A binder for this site on the DUF952 domain-containing protein from Ignavibacteriota faces a mixed surface, where nonpolar side chains lie among charged and polar ones. Covering such a surface strips away water, so the binder must both fit its shape and offer partners to the polar groups it buries.

Target sequence: MIYHIIHKSDWVNTFGKEFYEPSSIVKEGFIHCSPAEKILDSCNNFFKHETGLLILCIDESKVRAEIKWEDLYDTGFNFPHIYGKLNKDAVIKTAEIGTDVNGEFVLPEDIFI

Starting minibinder, 93 residues: QEFEFIDFTNGDYDIEDLLEFVDYLVDNRDEFTEDELANHIADILLYLFNNGSKEDFEELMDFENFQELLALDDDGAEYMEAYEDALDEFERR

Predicted starting complex, target first:
């Protein structure tokens, strides 16, 4: 299972479409994803103070585009990158994510089920 | 003036509840930022896509006050253009 952070409005705009095509495909060549152990860090590092977020829970075995586990930014950890548009039938679950009273992101209780 | 409690993560709402929330947002639109209204519009649409019927979605999209909210939203024209595709997704469920 790999995870992608999206704004709710961007996910709503995919309804009725077979594929999700974020601008990162054109700008960077791939869709940014995180493994379970990194998804909270990704939220806090890249989406701090933002609202209206979802996490897409993606089954790697159903993804049609190539997935590369890479360390492009020399972090010491390989992150999954989807090199192409994401077929939406690989998204098996979505989960809303919000912050606590201190502004730190909190994962939904059942996200990993 | 205060909408008492719509909690999209912990509620069982029908289309009438959602339309009432839409009326509240329109009536009180000056009390919300553009981003807050956009998040509420997305919440309503996500709730119906996850929990509603095709008929509920059609009723929302035909509701005059919802169309007024969409006219205020930067994504609103895209939502209206995606209407036929969204109906197809409901039917695949």
């Amino acid at each position: 299972m790999i995870y992608h952070i999206i704004h709710k409005s961007d996910w709503v705009n995919t309804f009725g479409k077979e594929f999700y095509e974020p601008s990162s495909i054109v700008k960077e060549g791939f869709i940014h994803c995180s493994p379970a152990e990194k998804i909270l860090d990704s939220c806090n590092n890249f989406f701090k103070h933002e609202t209206g977020l979802l996490i897409l829970c993606i089954d790697e075995s159903k993804v049609r585009a190539e997935i590369k586990w890479e360390d492009l930014y020399d972090t010491g950890f390989n992150f999954p990158h989807i090199y192409g548009k994401l077929n939406k039938d690989a998204v098996i679950k979505t989960a809303e994510i919000g912050t606590d009273v201190n502004g730190e992101f909190v994962l939904p209780e059942d996200i990993f089920i | 003036q205060e909408f008492e409690f719509i909690d999209f993560t912990n509620g069982d709402y029908d289309i009438e509840d959602l339309l009432e929330f839409v009326d509240y947002l329109v009536d009180n639109r000056d009390e919300f930022t553009e981003d807050e209204l956009a998040n509420h519009i997305a919440d309503i649409l996500l709730y119906l896509f996850n929990n509603g019927s095709k008929e509920d979605f059609e009723e929302l999209m035909d509701f005059e006050n919802f169309q007024e909210l969409l006219a205020l939203d930067d994504d609103g024209a895209e939502y209206m253009e995606a209407y036929e595709d969204a109906l197809d997704e409901f039917e695949r469920r």

Nothing here is measured in the lab: all structures and effects on binding are computed predictions. Each mutant is made from, and compared with, the current lead, the best binder design so far.

## Mutant 1

Q: What does A42R + E78D + D85A + E89S do?

A: It is predicted to weaken binding greatly. In the starting binder, A42 on helix 2 rests against target K8, while on helix 5, E78 hydrogen-bonds to target N13, and D85 and E89 meet target G16. The mutant cannot be placed reliably. Arginine may repel the target lysine, but no single edit can be blamed.

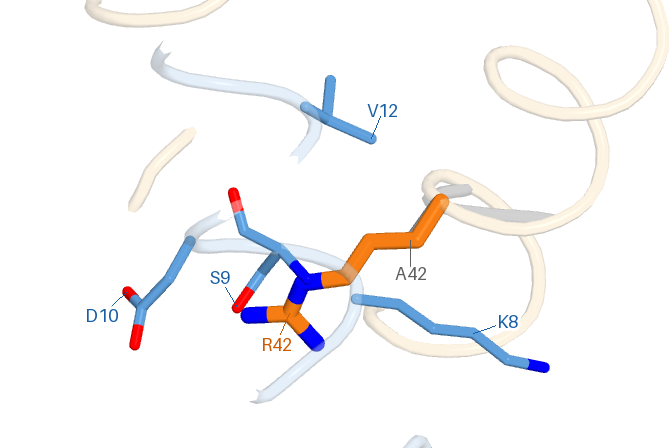
A42R is overlaid on the earlier pose near target K8, S9 and V12, with the old side chain gray, the new one orange and target residues blue. In every panel, a dashed line is a polar contact in that particular model; the discussion ignores those that don't recur across predictions.

## Mutant 2

Q: How does F49H fare?

A: It brings a large predicted loss. Binder F49, on helix 2, lies against target F15, and with histidine no dependable pose emerges. The smaller, more polar ring is probably a poorer partner for phenylalanine.

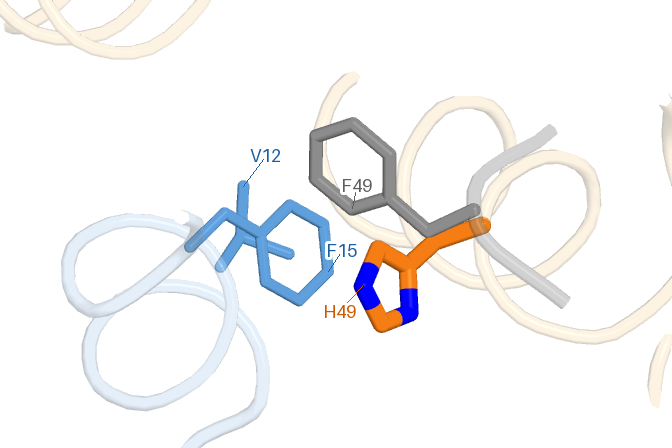
F49H is shown with target V12 and F15.

## Mutant 3

Q: What follows from L45E?

A: The calculation strongly disfavors it. Binder L45, on helix 2, covers target V12, whereas the mutant's position is uncertain. Glutamate would likely shed water there without finding a partner for its charge.

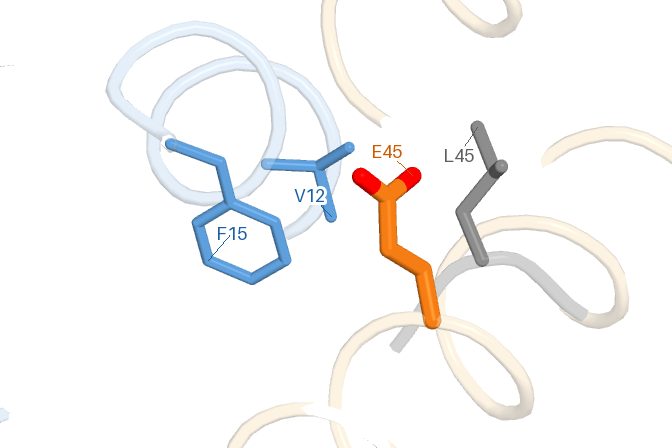
L45E appears beside target V12 and F15.

## Mutant 4

Q: What is the effect of F49R?

A: Predicted binding is much weaker. The contact between binder F49 and target F15 gives way to a complex the model cannot settle. Together with the histidine result, this suggests a need for a nonpolar ring.

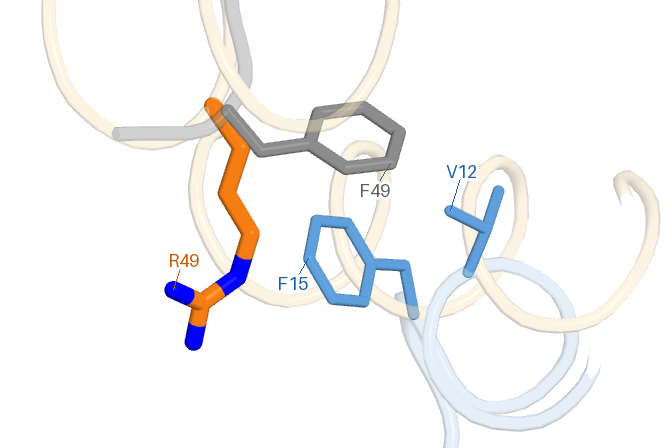
F49R is laid onto the earlier pose beside target V12 and F15.

## Mutant 5

Q: How does L46E compare?

A: The predicted loss is large. Binder L46, on helix 2, nestles among target K8, V12 and L54; the mutant has no trustworthy pose. Although the lysine offers an opposite charge, burying a carboxylate beside valine and leucine probably costs too much.

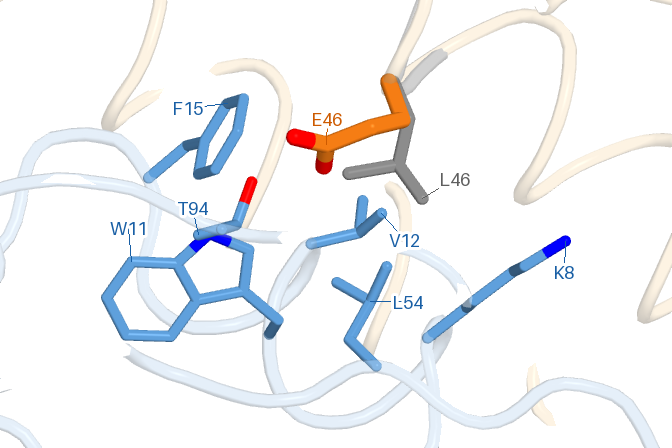
L46E is overlaid on the earlier pose among target K8, W11, V12 and L54.

## Mutant 6

Q: What happens with A82Q?

A: It is predicted to strengthen binding and becomes the current lead. On binder helix 5, alanine only grazes target F15. Glutamine reaches far enough to hydrogen-bond to the backbone of target V12 and lean on N13, plausibly anchoring this helix.

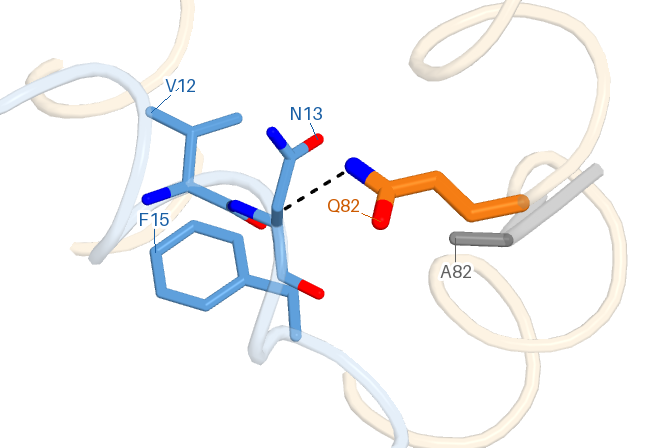
A82Q is shown with target V12, N13 and F15.

## Mutant 7

Q: What does L46I change?

A: It gives a predicted gain and is carried forward. In the current lead, leucine touches target K8 and V12. Isoleucine keeps both and adds target W11 and F15, although binder E89 leaves F15. The two side chains are isomers, so the benefit probably comes from branching closer to the backbone.

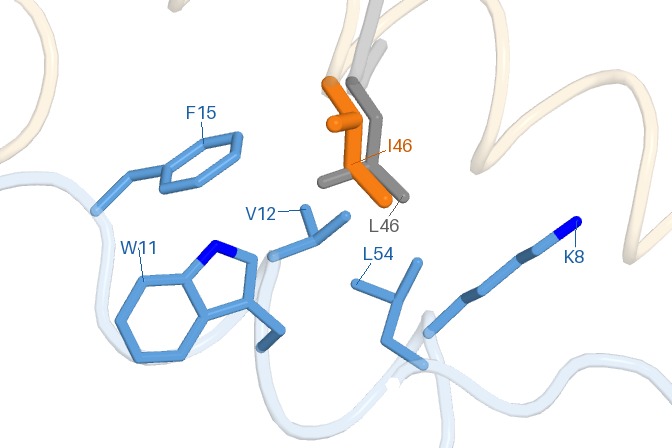
L46I sits among target K8, W11, V12, F15 and L54.

## Mutant 8

Q: How does L45A fare?

A: It is predicted to weaken binding. Alanine gives up leucine's contact with target V12 and only brushes F15. The binder gains contacts with target T94, A95 and E96, but loses hydrogen bonds to T51 and N13, and its I46 leaves target F15. The additions apparently fail to cover the losses.

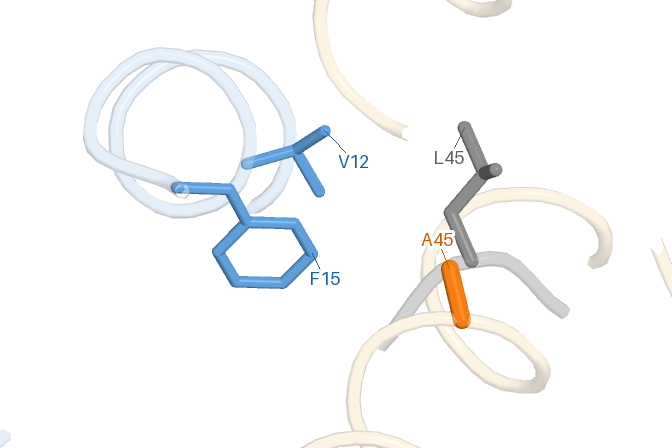
L45A is drawn with target V12 and F15.

## Mutant 9

Q: What comes of D43E?

A: It is strongly disfavored by the calculation. Either acid, on binder helix 2, forms a salt bridge with target K8 and sits near the like charge of E96, so local contacts do not explain the result. The longer chain may shift the binder, whose I46, E78 and Y79 lose contacts with target F15, N13 and S9, respectively.

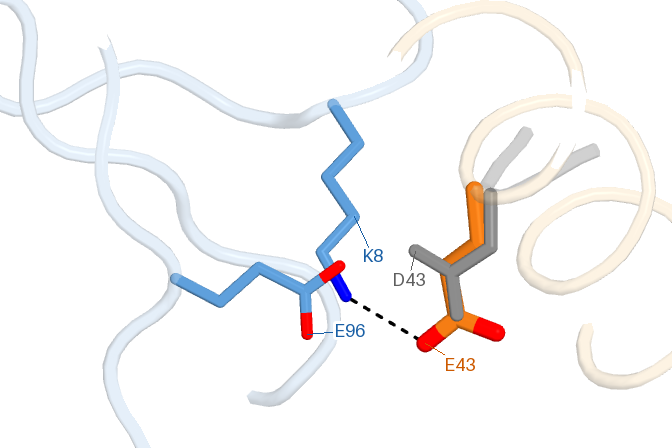
D43E is shown with target K8 and E96.

## Mutant 10

Q: What does Y79W do?

A: A large predicted loss follows. Tyrosine on binder helix 5 spans target S9, V12 and N13, while tryptophan meets V12 and F15. Binder I46 also loses target F15, and binder E78 releases target N13. The bulkier ring may displace its neighbors.

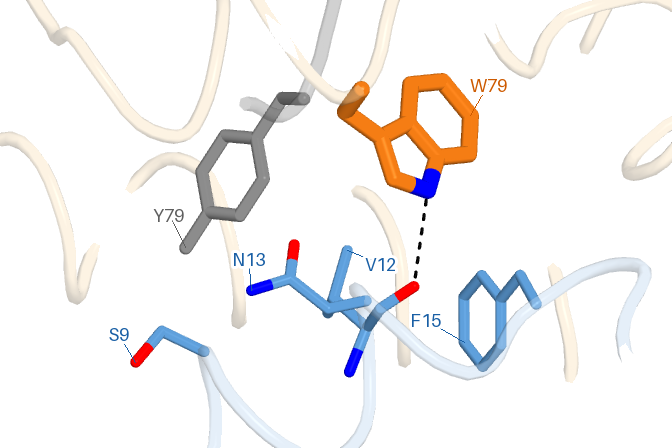
Y79W appears with target S9, V12, N13 and F15.

## Mutant 11

Q: How does F49H + M80A compare?

A: The pair is predicted to weaken binding sharply. Histidine keeps the contact with target F15 this time, but binder I46 and E78 part from target F15 and N13. Binder position 80, on helix 5, makes no lasting target contact either way. Mutant 2 makes histidine the likelier cause, though M80A may contribute.

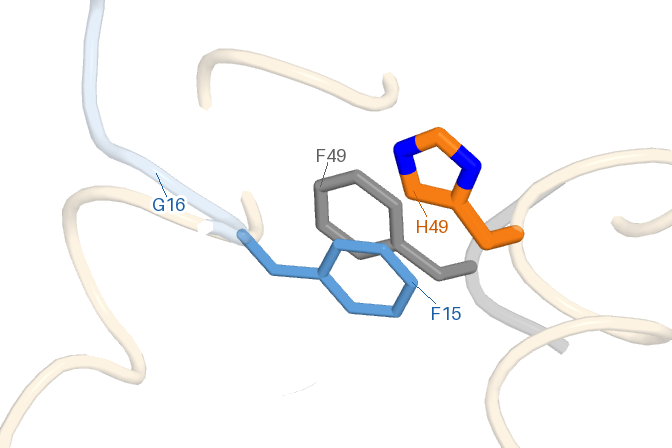
F49H is drawn beside target F15 and G16.

## Mutant 12

Q: What is the effect of Q82H + A86L?

A: The calculation heavily disfavors it. Histidine loses glutamine's hold on target N13 and the V12 backbone. Leucine, also on helix 5, presses on target F15, which alanine only skims. Binder E89 regains target F15, but binder I46 and E78 lose contacts, and binder R92 nears the like charge of target K88. Either edit could be responsible.

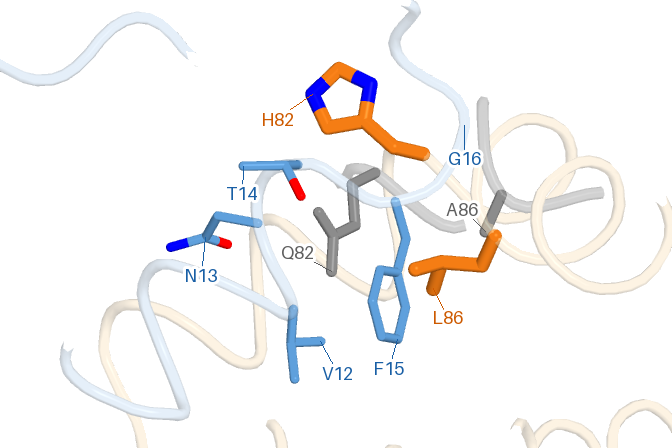
Q82H + A86L is shown along target V12 to G16.

## Mutant 13

Q: What happens with A42Y + D43S + N50Q + D85N?

A: The set is favored by the calculation and becomes the current lead. Binder Y42 extends alanine's contact with target K8 to S9 and V12. Binder S43 hydrogen-bonds to target K8 and E96, giving up a salt bridge but plausibly relieving repulsion. On helix 2, binder Q50 gains a hydrogen bond to target T94. Binder N85 meets target F15 and forms a backbone-to-backbone hydrogen bond with G16.

Elsewhere, binder loop residues F8 and T9 engage the target around A95 and E96, while binder N39, L45 and I46 lose contacts with target T51, V12 and F15. Credit belongs to the whole set.

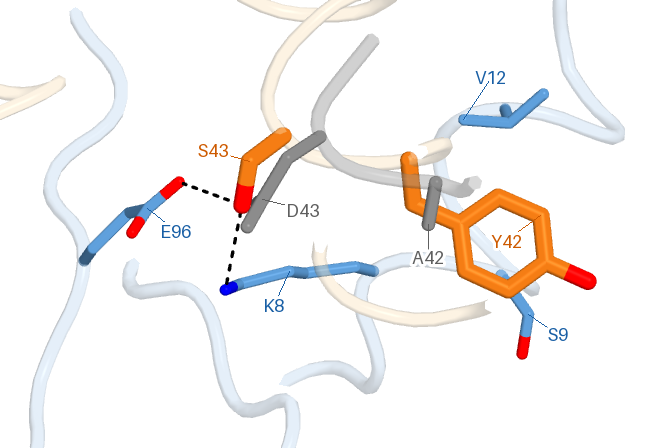
A42Y + D43S appears with target K8, S9, V12 and E96.

## Mutant 14

Q: What follows from Y42W + S43N + L45N + F49L?

A: Predicted binding weakens greatly, and no reliable pose remains. These helix 2 edits alter the binder's partners for target K8, S9, V12, F15 and E96 all at once. A polar residue at binder position 45 and the removal of F49 echo earlier losses, but the effects cannot be separated.

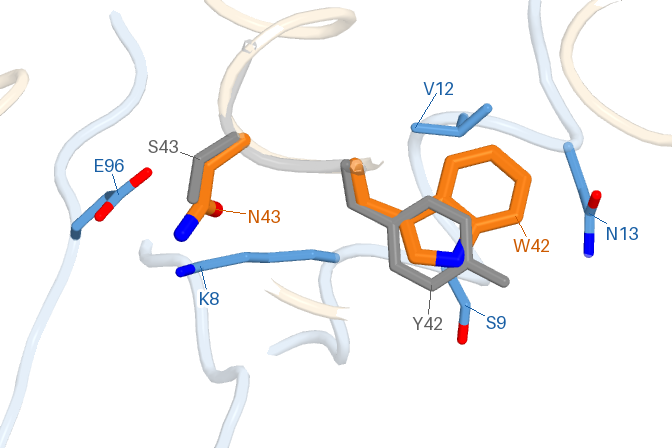
Y42W + S43N is laid onto the earlier pose near target K8, S9, V12 and E96.

## Mutant 15

Q: How does N51Y + E78K fare?

A: It yields a predicted gain, and both edits are kept. Neither old side chain holds the target steadily in the current lead. Y51 on binder helix 2 just grazes target K93, and binder K78 brushes target N13. Binder Q50 gains contact with target K93, while binder T9 and N10 lose hydrogen bonds to the target backbone. These changes do not clearly explain the gain.

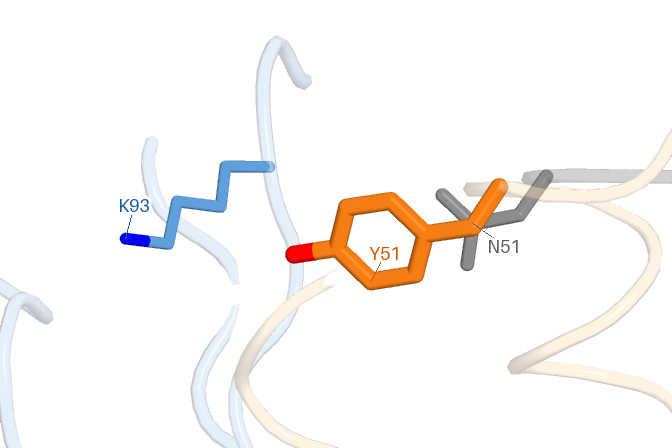
N51Y is shown beside target K93.

## Mutant 16

Q: What does Q50M change?

A: The result is a predicted loss. Methionine lies against target K93 and T94 as glutamine does, but lacks its hydrogen bonds to the backbone and side chain of T94. The amide therefore seems to matter beyond filling space.

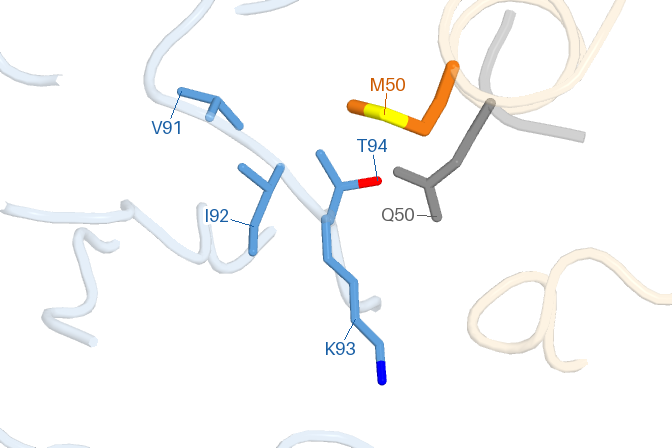
Q50M is drawn with target V91, I92, K93 and T94.

## Mutant 17

Q: What comes of L45A + I46P + Q82R + A86E?

A: It is strongly disfavored by the calculation. In the current lead, binder I46 fits among target K8, W11, V12 and L54, and binder L45, Q82 and A86 line target V12, N13 and F15. The mutant has no credible placement. Proline may distort helix 2 and glutamate may suit target F15 poorly, though neither is tested alone.

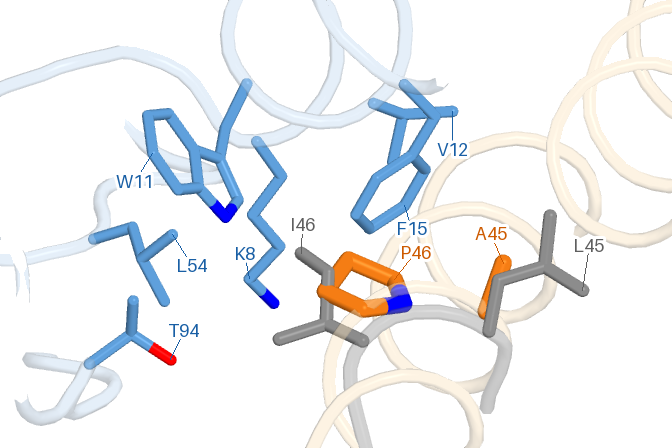
I46P + L45A is overlaid on the earlier pose near target K8, W11, V12, F15 and L54.

## What this target wants

The best design overall is mutant 15, a large predicted gain over the start, with a confidently modelled interface. It carries A42Y + D43S + L46I + N50Q + N51Y + E78K + A82Q + D85N.

Final sequence: QEFEFIDFTNGDYDIEDLLEFVDYLVDNRDEFTEDELANHIYSILIYLFQYGSKEDFEELMDFENFQELLALDDDGAKYMEQYENALDEFERR

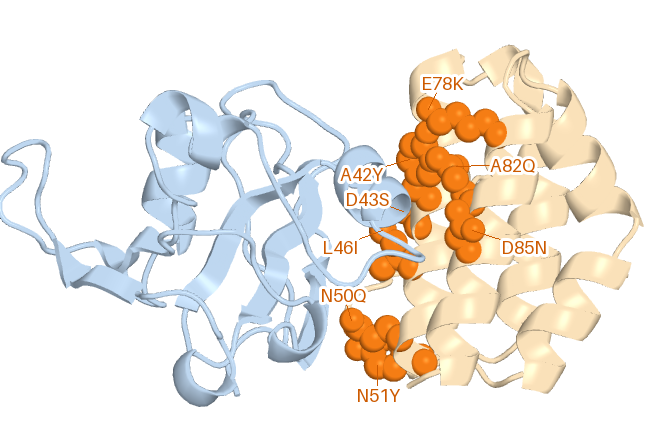
The final complex shows the target in pale blue and the binder in pale orange, with side chains that differ from the start as orange spheres.

The predictions favor a nonpolar center on binder helix 2: isoleucine at 46 against target K8, W11, V12 and L54, and phenylalanine at 49 against target F15. Around it, they favor hydrogen-bonding glutamines at binder positions 50 and 82, facing target T94 and N13. Binder Y42 over target V12 and S43 between target K8 and E96 are supported only as part of a set. Binder N85, A86 and E89 surround target F15, with E89 also forming a salt bridge to target K88, while binder F8 and T9 rest on target E96 and P108.

On the binder, the predictions argue against charge at 45, 46 or 49, histidine at 49, shrinking L45 and removing the amide at 50. Even conservative enlargements such as D43E and Y79W are strongly disfavored, so the calculation appears to reward matching size as well as chemistry.